Student: The target is a DUF6950 domain-containing protein from the Rhizobium/Agrobacterium group.

Target sequence: MTDISEMLKAYLAEAEDAPMVWGESDCSTWPAKWVERVRGVSVPLPAWSSREEAHALMRDTGSLVSLWDEALSECGIYETAVPSIGDVGVILSHAHGEAGGIFIDGGYFAWRAEPTGYRILRPRQNTIVKVWSIQ

Starting binder: SLKLLLENAFETIKERLKDFESGVSEEEIKKDIVELFKFIRKRVDDEEELKKLLRKIKERVQEELREADSPIRRRFLELVYDEIEKELGQ

Co-folded model of the target and the binder:
């Protein structure tokens, strides 16, 4: 048993009724703040304050994966092949394209959703784009 | 909490339909549908609330079946419906 499972349960509960806010608690910042909470580090993401700004940044930089690779490696969070509970990652879904989120129990993946809360999906292995270990 | 669980069920169902349309086998889809209901059952202890949730999913699937515009979509919805009936019969 790890503290991570209990911390994650609390983190998910915090988001359940909370509004999604671009730049503060969205598909990219929500998992980054989870890393900060668990590891006590600062994840150096660039700032944005709107949907349009976020989408423009993603188009200009190429991908969420590239953004997170740089930011997470700077704070000692490294790629892993097989997700464990609490790991963060990027999946590819039919409905949403690339989605950044947090792996939870049972092989499920949670990501921040509009207008409130989060969505979950059990991704197929071939749709998991990249995983970073929270440990 | 039931509302969130229902919304997530529909999200999963939509994703699996796209998988099926993209060529994922019927057998793999059946496993995914079973896994969805296992996930739901694990999170709903009260049998009455579980049946209520399953009936809401069933109603939506029945609506989608009436509006289905392709044999693939119809077959997918039949697979989901069959699993719902199996879960409600337990």
């Amino acid at each position: 048993m790890t503290d991570i499972s209990e911390m994650l349960k609390a983190y998910l509960a915090e988001a359940e009724d909370a509004p999604m806010v671009w730049g503060e608690s969205d598909c990219s910042t929500w998992p980054a703040k989870w890393v900060e909470r668990v590891r006590g580090v600062s994840v150096p993401l660039p700032a944005w304050s709107s949907r349009e700004e976020a989408h423009a940044l993603m188009r200009d930089t190429g991908s969420l994966v590239s953004l997170w690779d740089e930011a997470l490696s700077e704070c000692g969070i490294y790629e892993t092949a097989v997700p464990s509970i609490g790991d963060v990652g990027v999946i590819l879904s039919h409905a949403h394209g690339e989605a950044g989120g947090i792996f939870i129990d049972g092989g499920y993946f949670a990501w921040r959703a509009e207008p409130t809360g989060y969505r979950i999906l059990r991704p197929r292995q071939n749709t998991i784009v990249k995983v970073w270990s929270i440990q | 909490s039931l509302k969130l669980l229902l919304e997530n069920a529909f999200e999963t169902i939509k994703e699996r339909l796209k998988d099926f349309e993209s060529g994922v086998s019927e057998e793999e889809i059946k496993k995914d549908i079973v896994e969805l209901f296992k996930f739901i059952r694990k999170r709903v202890d009260d049998e009455e609330e579980l049946k209520k949730l399953l009936r809401k999913i069933k109603e939506r699937v029945q609506e989608e079946l009436r509006e289905a515009d392709s044999p693939i979509r119809r077959r997918f919805l039949e697979l989901v419906y069959d699993e719902i009936e199996k879960e409600l019969g337990q």

All structures here are computed rather than measured, as is every verdict on whether a mutation strengthens, weakens or maintains binding.

The first round is p.Glu11Leu + p.Ser22Glu, both in the binder's first helix. What happens?

Tutor: Glu11 hydrogen-bonds to target His96, while Ser22 only grazes target His94. Predicted affinity rises, and this design becomes the parent, the running best on which mutations are made. Leu11 rests against the target's Trp111 and Arg119, and binder Glu15 gains a hydrogen bond to the target's Ala95 backbone. Glu22 remains peripheral, so hydrophobic packing at 11 is the likelier cause, though both changed together.

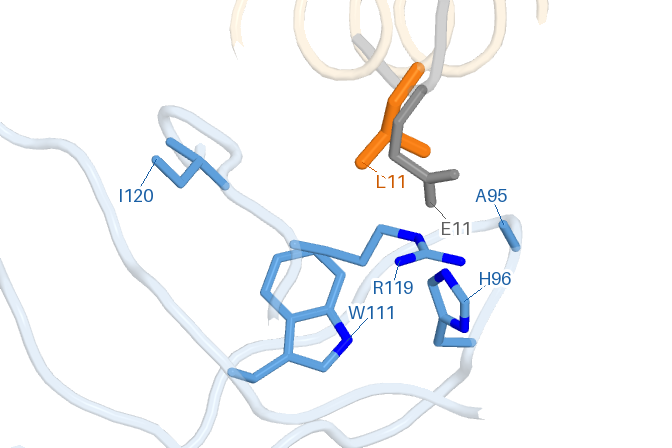
Close-up of p.Glu11Leu near target Ala95, His96, Trp111 and Arg119, with the old side chain gray, the new one orange and target residues blue. These views use one predicted model apiece and draw its polar contacts as dashes; the text counts only contacts that most of the models share.

Student: What about p.Leu4Ile + p.Lys31Gln?

Tutor: Leu4, early in the first helix, lies against target Tyr118; Lys31, in the second, has no lasting target contact. The pair outperforms the parent in silico and replaces it. Ile4 reaches target Glu16 and Ile120 as well as Tyr118, and binder Leu11 now meets target Leu121. Gln31 stays clear of the target, so isoleucine's branched shape may be what helps, but neither mutation is tested alone.

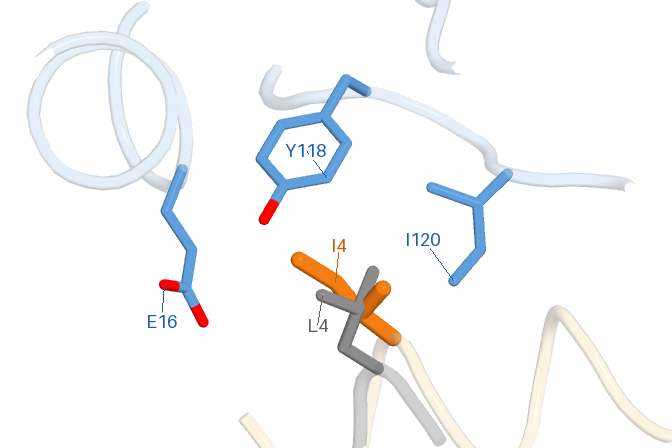
The p.Leu4Ile site with target Glu16, Tyr118 and Ile120.

Student: And p.Leu11Glu, restoring the original residue?

Tutor: Leu11 sits against the target's Trp111 and Leu121. Predicted affinity falls, so leucine stays. Glu11 recovers the hydrogen bond to target His96 and forms a salt bridge with Arg119, but binder Glu15 loses its bond to Ala95. Those polar contacts apparently cannot repay the loss of nonpolar packing.

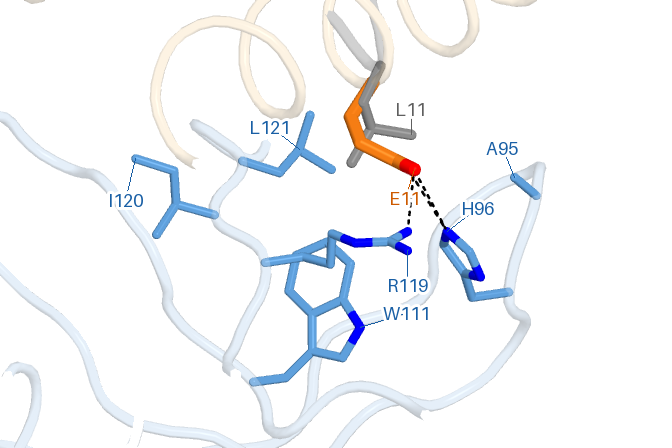
The p.Leu11Glu site with target His96, Trp111, Arg119 and Leu121.

Student: What does p.Leu11Ala do?

Tutor: It shortens the same leucine that contacts target Trp111 and Leu121. This version underperforms in silico and is dropped. Ala11 touches only target Arg119. Taken with the glutamate result, this suggests that the site wants a side chain both nonpolar and long enough to reach the tryptophan.

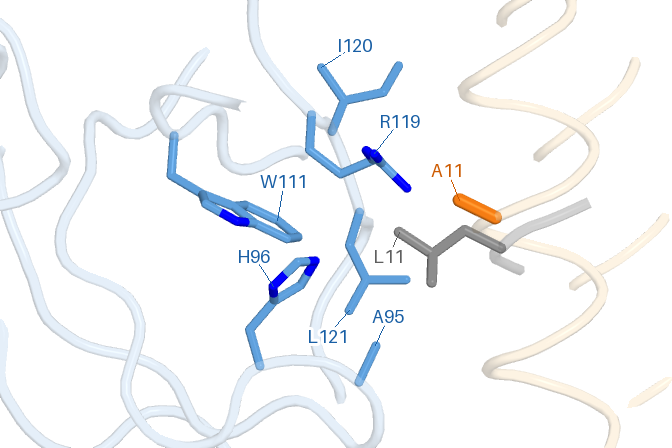
The p.Leu11Ala site with target Trp111, Arg119 and Leu121.

Student: How about p.Asp32Leu + p.Leu36Asn, in the second helix?

Tutor: Asp32 forms a salt bridge with target Arg124, and Leu36 brushes target Tyr108. Predicted affinity is lower, and the parent stands. Leu32 still touches Arg124 but cannot pair with its charge, while Asn36 remains marginal. The lost bridge is a plausible cause, although a polar residue at 36 could also unsettle the binder's own packing.

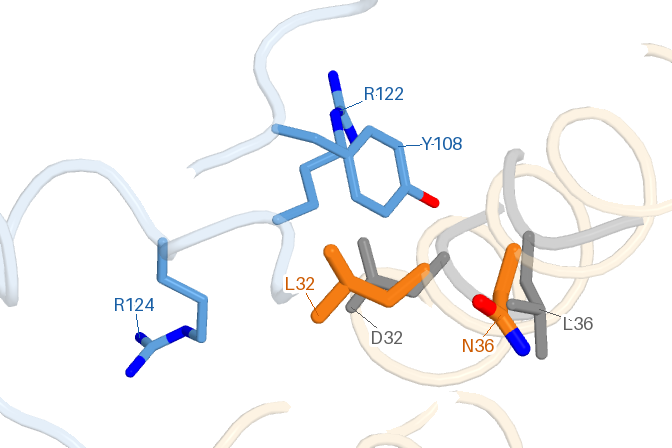
The p.Asp32Leu + p.Leu36Asn sites with target Tyr108, Arg122 and Arg124.

Student: Next is p.Glu15Ile + p.Phe39His.

Tutor: In the first helix, Glu15 contacts target Ser93, His94 and Leu121 and hydrogen-bonds to the backbone of His94 and Ala95. In the second, Phe39 lies against target Tyr108 and Ile120. Predicted affinity falls sharply, and both mutations are discarded. Ile15, unable to hydrogen-bond through its side chain, keeps only Leu121. His39 retains both neighbors but is more polar, so either change could contribute.

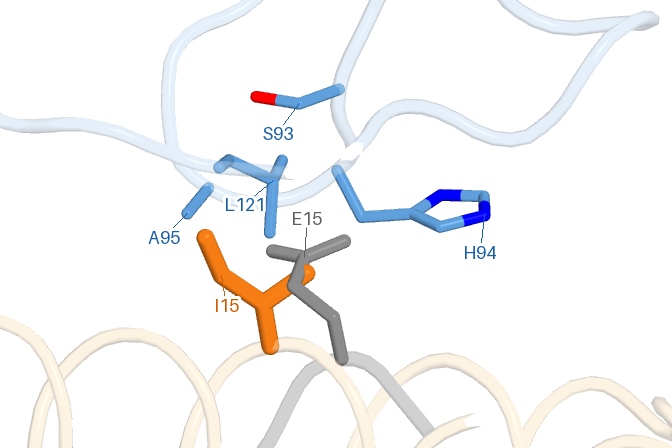
The p.Glu15Ile site with target Ser93, His94, Ala95 and Leu121.

Student: And p.Glu15His on its own?

Tutor: This replaces the glutamate that holds the target's loop at His94 and Ala95. Predicted affinity is lower, so Glu15 remains. Like isoleucine, His15 touches only target Leu121, and binder Asp19 also loses its hydrogen bond to His94. Polarity alone seems insufficient: the loop backbone probably suits the reach and accepting oxygens of glutamate.

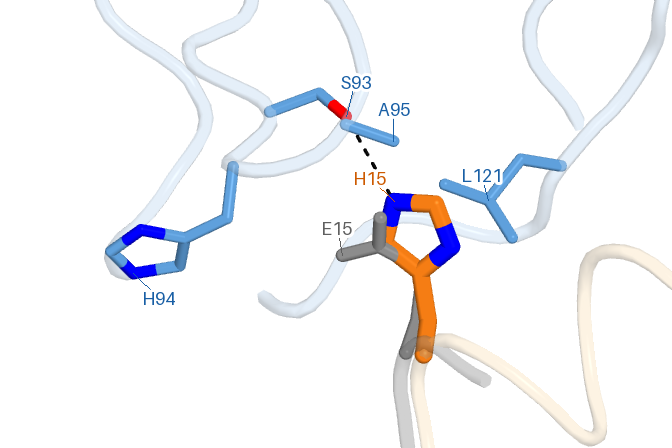
The p.Glu15His site with target Ser93, His94, Ala95 and Leu121.

Student: What comes of p.Glu35Gln + p.Phe39Ile?

Tutor: Glu35, in the second helix, only skims target Tyr108 and Arg122, while Phe39 covers Tyr108 and Ile120. The pair underperforms badly in silico and is set aside. Gln35 lies against Arg122 without a negative charge, and Ile39 keeps Tyr108 but loses Ile120. A broad ring may span this patch better, though the charge change could matter too.

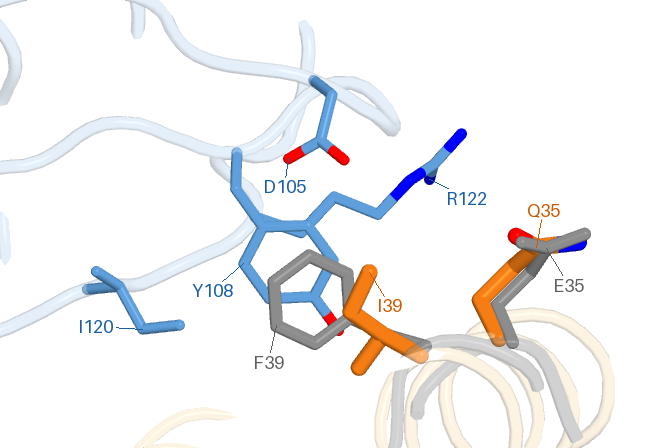
The p.Glu35Gln + p.Phe39Ile sites with target Tyr108, Ile120 and Arg122.

Student: And p.Asp32Glu + p.Phe39Asn?

Tutor: Asp32 pairs with target Arg124, and Phe39 spans target Tyr108 and Ile120. Predicted affinity falls, leaving the parent in place. Glu32 switches its salt bridge to target Arg122, and Asn39 misses Ile120. Since position 32 keeps its charge, the small polar residue at 39 is the stronger suspect.

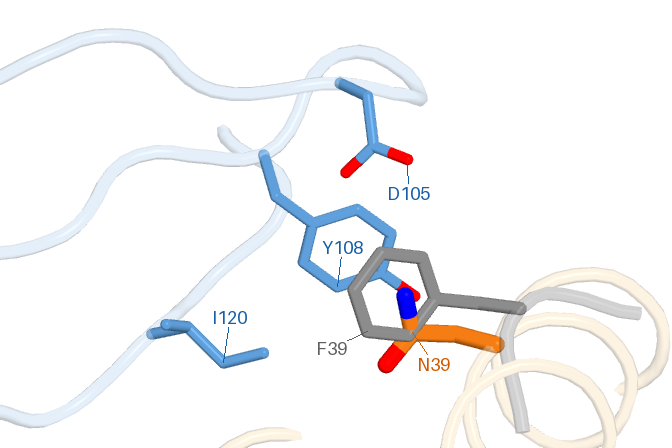
The p.Phe39Asn site with target Asp105, Tyr108 and Ile120.

Student: Back in the first helix, what does p.Thr12Asn do?

Tutor: Thr12 makes only glancing contact with target Leu121. Predicted affinity is higher, and this becomes the parent. Asn12 settles against Leu121 and hydrogen-bonds to the backbone of target Ile120 and Arg122. An amide can both donate and accept hydrogen bonds, which probably suits this exposed strand edge. The gain comes despite binder Ile4 slipping off target Tyr118 and Ile120.

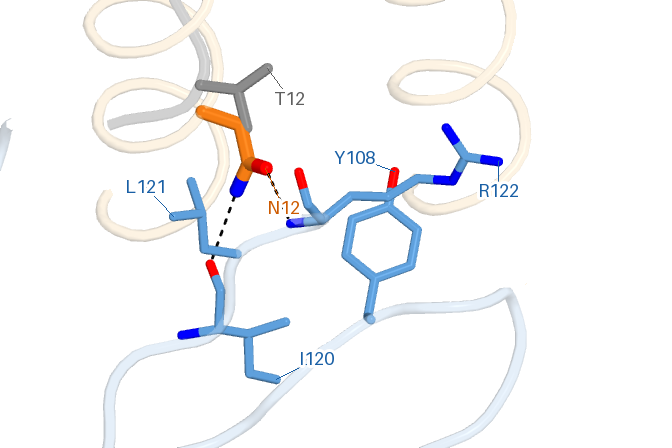
The p.Thr12Asn site with target Ile120, Leu121 and Arg122.

Student: What about p.Glu22Leu?

Tutor: In the current parent, Glu22 hydrogen-bonds to target His94. Predicted affinity is about the same, so the parent is kept. Leu22 hardly reaches the histidine, suggesting that this bond at the rim adds little, perhaps because water competes for it.

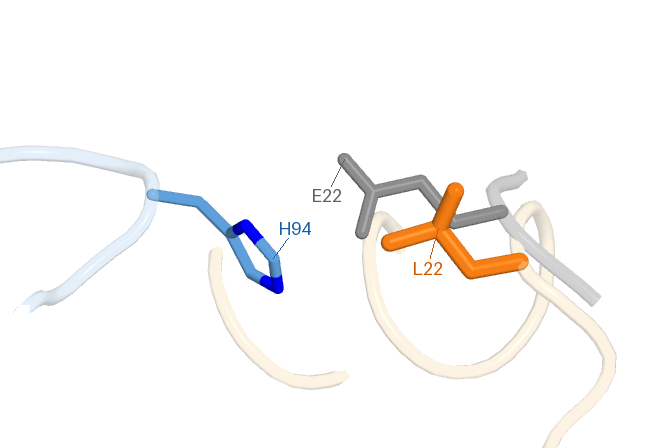
The p.Glu22Leu site with target His94.

Student: And p.Lys18Leu, one helical turn away?

Tutor: Lys18 leans against target His94. The mutant ties with the parent in silico and is not adopted. Leu18 makes the same contact, so the positive charge appears dispensable.

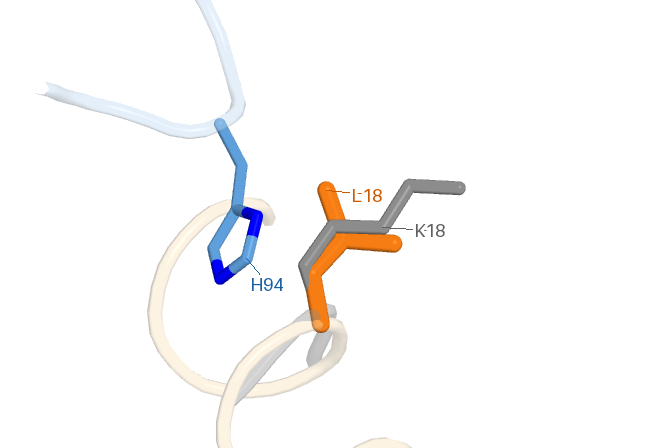
The p.Lys18Leu site with target His94.

Student: How does p.Ser1Tyr + p.Arg43His fare?

Tutor: Ser1, at the binder's tip, has no stable target contact here. Arg43, in the second helix, just reaches target Ile104 and Asp105. Predicted affinity falls, and neither mutation is kept. Tyr1 grazes target Glu16 and Tyr118, while His43 hydrogen-bonds to Asp105. Losing a positive charge near that aspartate might hurt, but the contacts do not clearly explain the decline.

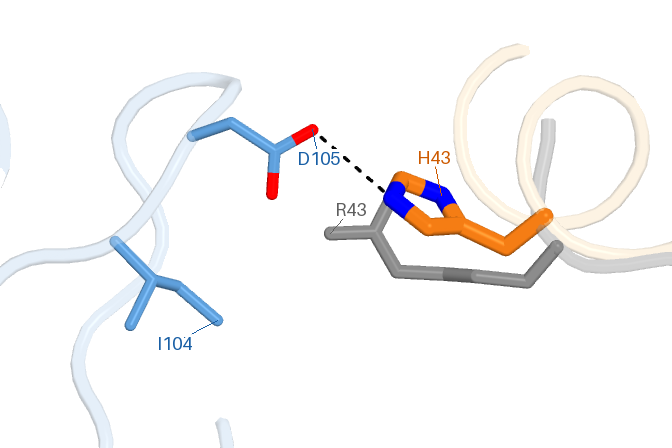
The p.Arg43His site with target Ile104 and Asp105.

Student: What happens with p.Asn8Ala?

Tutor: Asn8, in the first helix, touches target Ile120 and hydrogen-bonds to its backbone. Predicted affinity rises, giving a new parent. Ala8 scarcely contacts Ile120, but binder Ile4 regains target Tyr118 and Ile120, and the Ser1 backbone bonds to target Glu16. With Asn12 already holding that strand, a small, helix-favoring residue may let the helix seat better.

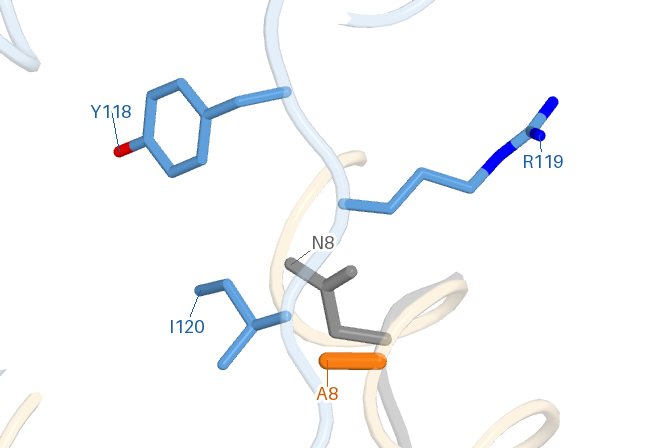
The p.Asn8Ala site with target Tyr118, Arg119 and Ile120.

Student: And p.Glu35Gln + p.Phe39Arg?

Tutor: Glu35 now rests on target Tyr108 and Arg122, and Phe39 on Ile104, Tyr108 and Ile120. Predicted affinity is far lower, so the parent stays. Gln35 retains only a light touch on Tyr108. Arg39 keeps the ring's neighbors and adds a salt bridge and a backbone hydrogen bond with target Asp105, so the contacts alone do not explain the result. Burying a charge on a nonpolar patch may be costly, but Gln35 also appears in an earlier steep fall and could share the blame.

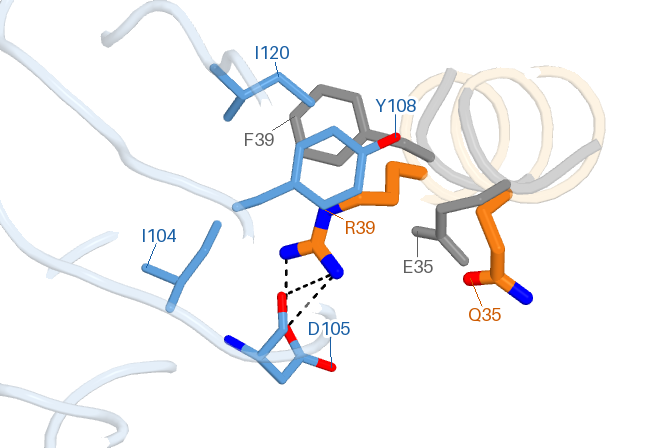
The p.Glu35Gln + p.Phe39Arg sites with target Ile104, Asp105, Tyr108 and Ile120, the old binder laid onto the new pose.

Student: What about p.Asn12Tyr + p.Arg43Phe?

Tutor: Asn12 bonds to the target backbone at Ile120 and Arg122, and Arg43 now forms a salt bridge with target Asp105. Predicted affinity falls steeply, and the pair is rejected. The mutant has no reliably modelled placement on the target, so its contacts cannot be read. Tyrosine may be too bulky for the strand edge, and phenylalanine cannot pair with an aspartate, but their effects cannot be separated.

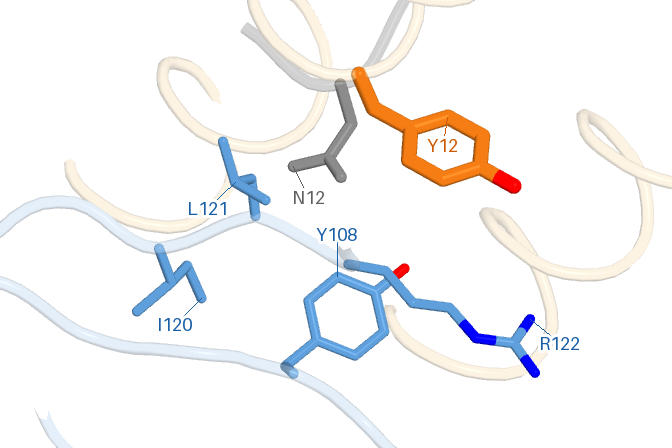
The p.Asn12Tyr site with target Tyr108, Ile120, Leu121 and Arg122.

Student: Next is p.Lys18Gly + p.Glu22Lys.

Tutor: Both old residues meet target His94, Lys18 by packing and Glu22 by a hydrogen bond. Predicted affinity holds roughly steady, and the parent is retained. Gly18 almost loses the histidine, while Lys22 lies against it. Tolerance of both a removed side chain and a reversed charge suggests that this rim is permissive.

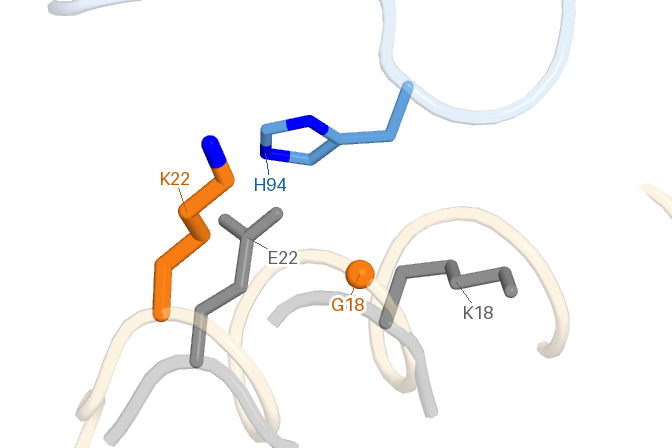
The p.Lys18Gly + p.Glu22Lys sites with target His94.

Student: And p.Ser1Gly + p.Glu22Tyr?

Tutor: Ser1 bonds through its backbone to target Glu16, and Glu22 through its side chain to target His94. In silico the result is level with the parent, which stays. Gly1 preserves the backbone bond, which needs no side chain, and Tyr22 rests on His94 to no evident advantage.

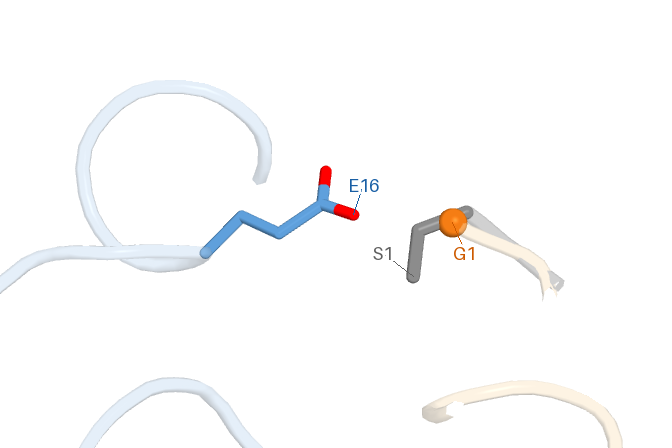
The p.Ser1Gly site with target Glu16.

Student: Which design is best overall?

Tutor: The parent that emerges from the p.Asn8Ala round. It carries p.Leu4Ile + p.Asn8Ala + p.Glu11Leu + p.Thr12Asn + p.Ser22Glu + p.Lys31Gln. Its predicted affinity is far higher than the starting binder's, and its interface is modelled with confidence.

Final binder: SLKILLEAAFLNIKERLKDFEEGVSEEEIKQDIVELFKFIRKRVDDEEELKKLLRKIKERVQEELREADSPIRRRFLELVYDEIEKELGQ

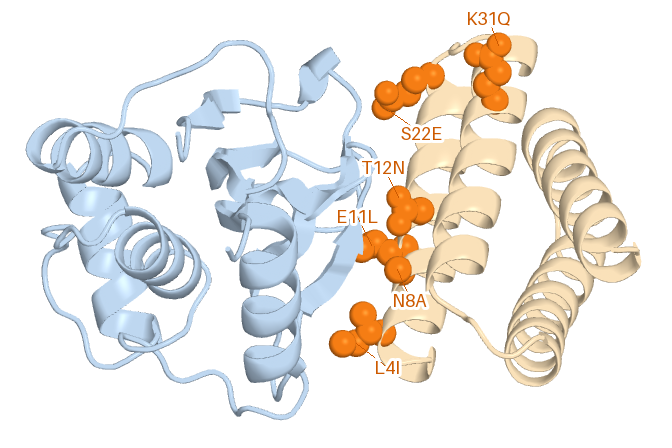
The whole final complex, with the target pale blue, the binder pale orange and side chains that differ from the start as orange spheres.

Student: So what does this target want from a binder?

Tutor: Along the binder's first helix, the predictions favor a sizable nonpolar residue at 11 against target Trp111 and Leu121, asparagine at 12 for the backbone of Ile120 and Arg122, and glutamate at 15 for the backbone of His94 and Ala95. With Asn12 present, they prefer alanine to asparagine at 8, apparently letting Ile4 settle on target Tyr118 and Ile120.

In the second helix, they favor keeping Phe39 over target Ile104, Tyr108 and Ile120, acidic residues at 32 and 35 near target Arg122 and Arg124, and Arg43 opposite target Asp105. That evidence is less direct, because these positions change only in pairs. Binder Asp19 and Glu28 also form salt bridges with Arg124 but are untested.

Positions 18 and 22 tolerate varied chemistry. The predictions argue against shrinking or charging Leu11, replacing Glu15 or Phe39, and putting aromatic rings at 12 and 43 together. They also argue against trading nonpolar packing for a salt bridge, which accompanies lower predicted affinity at position 11.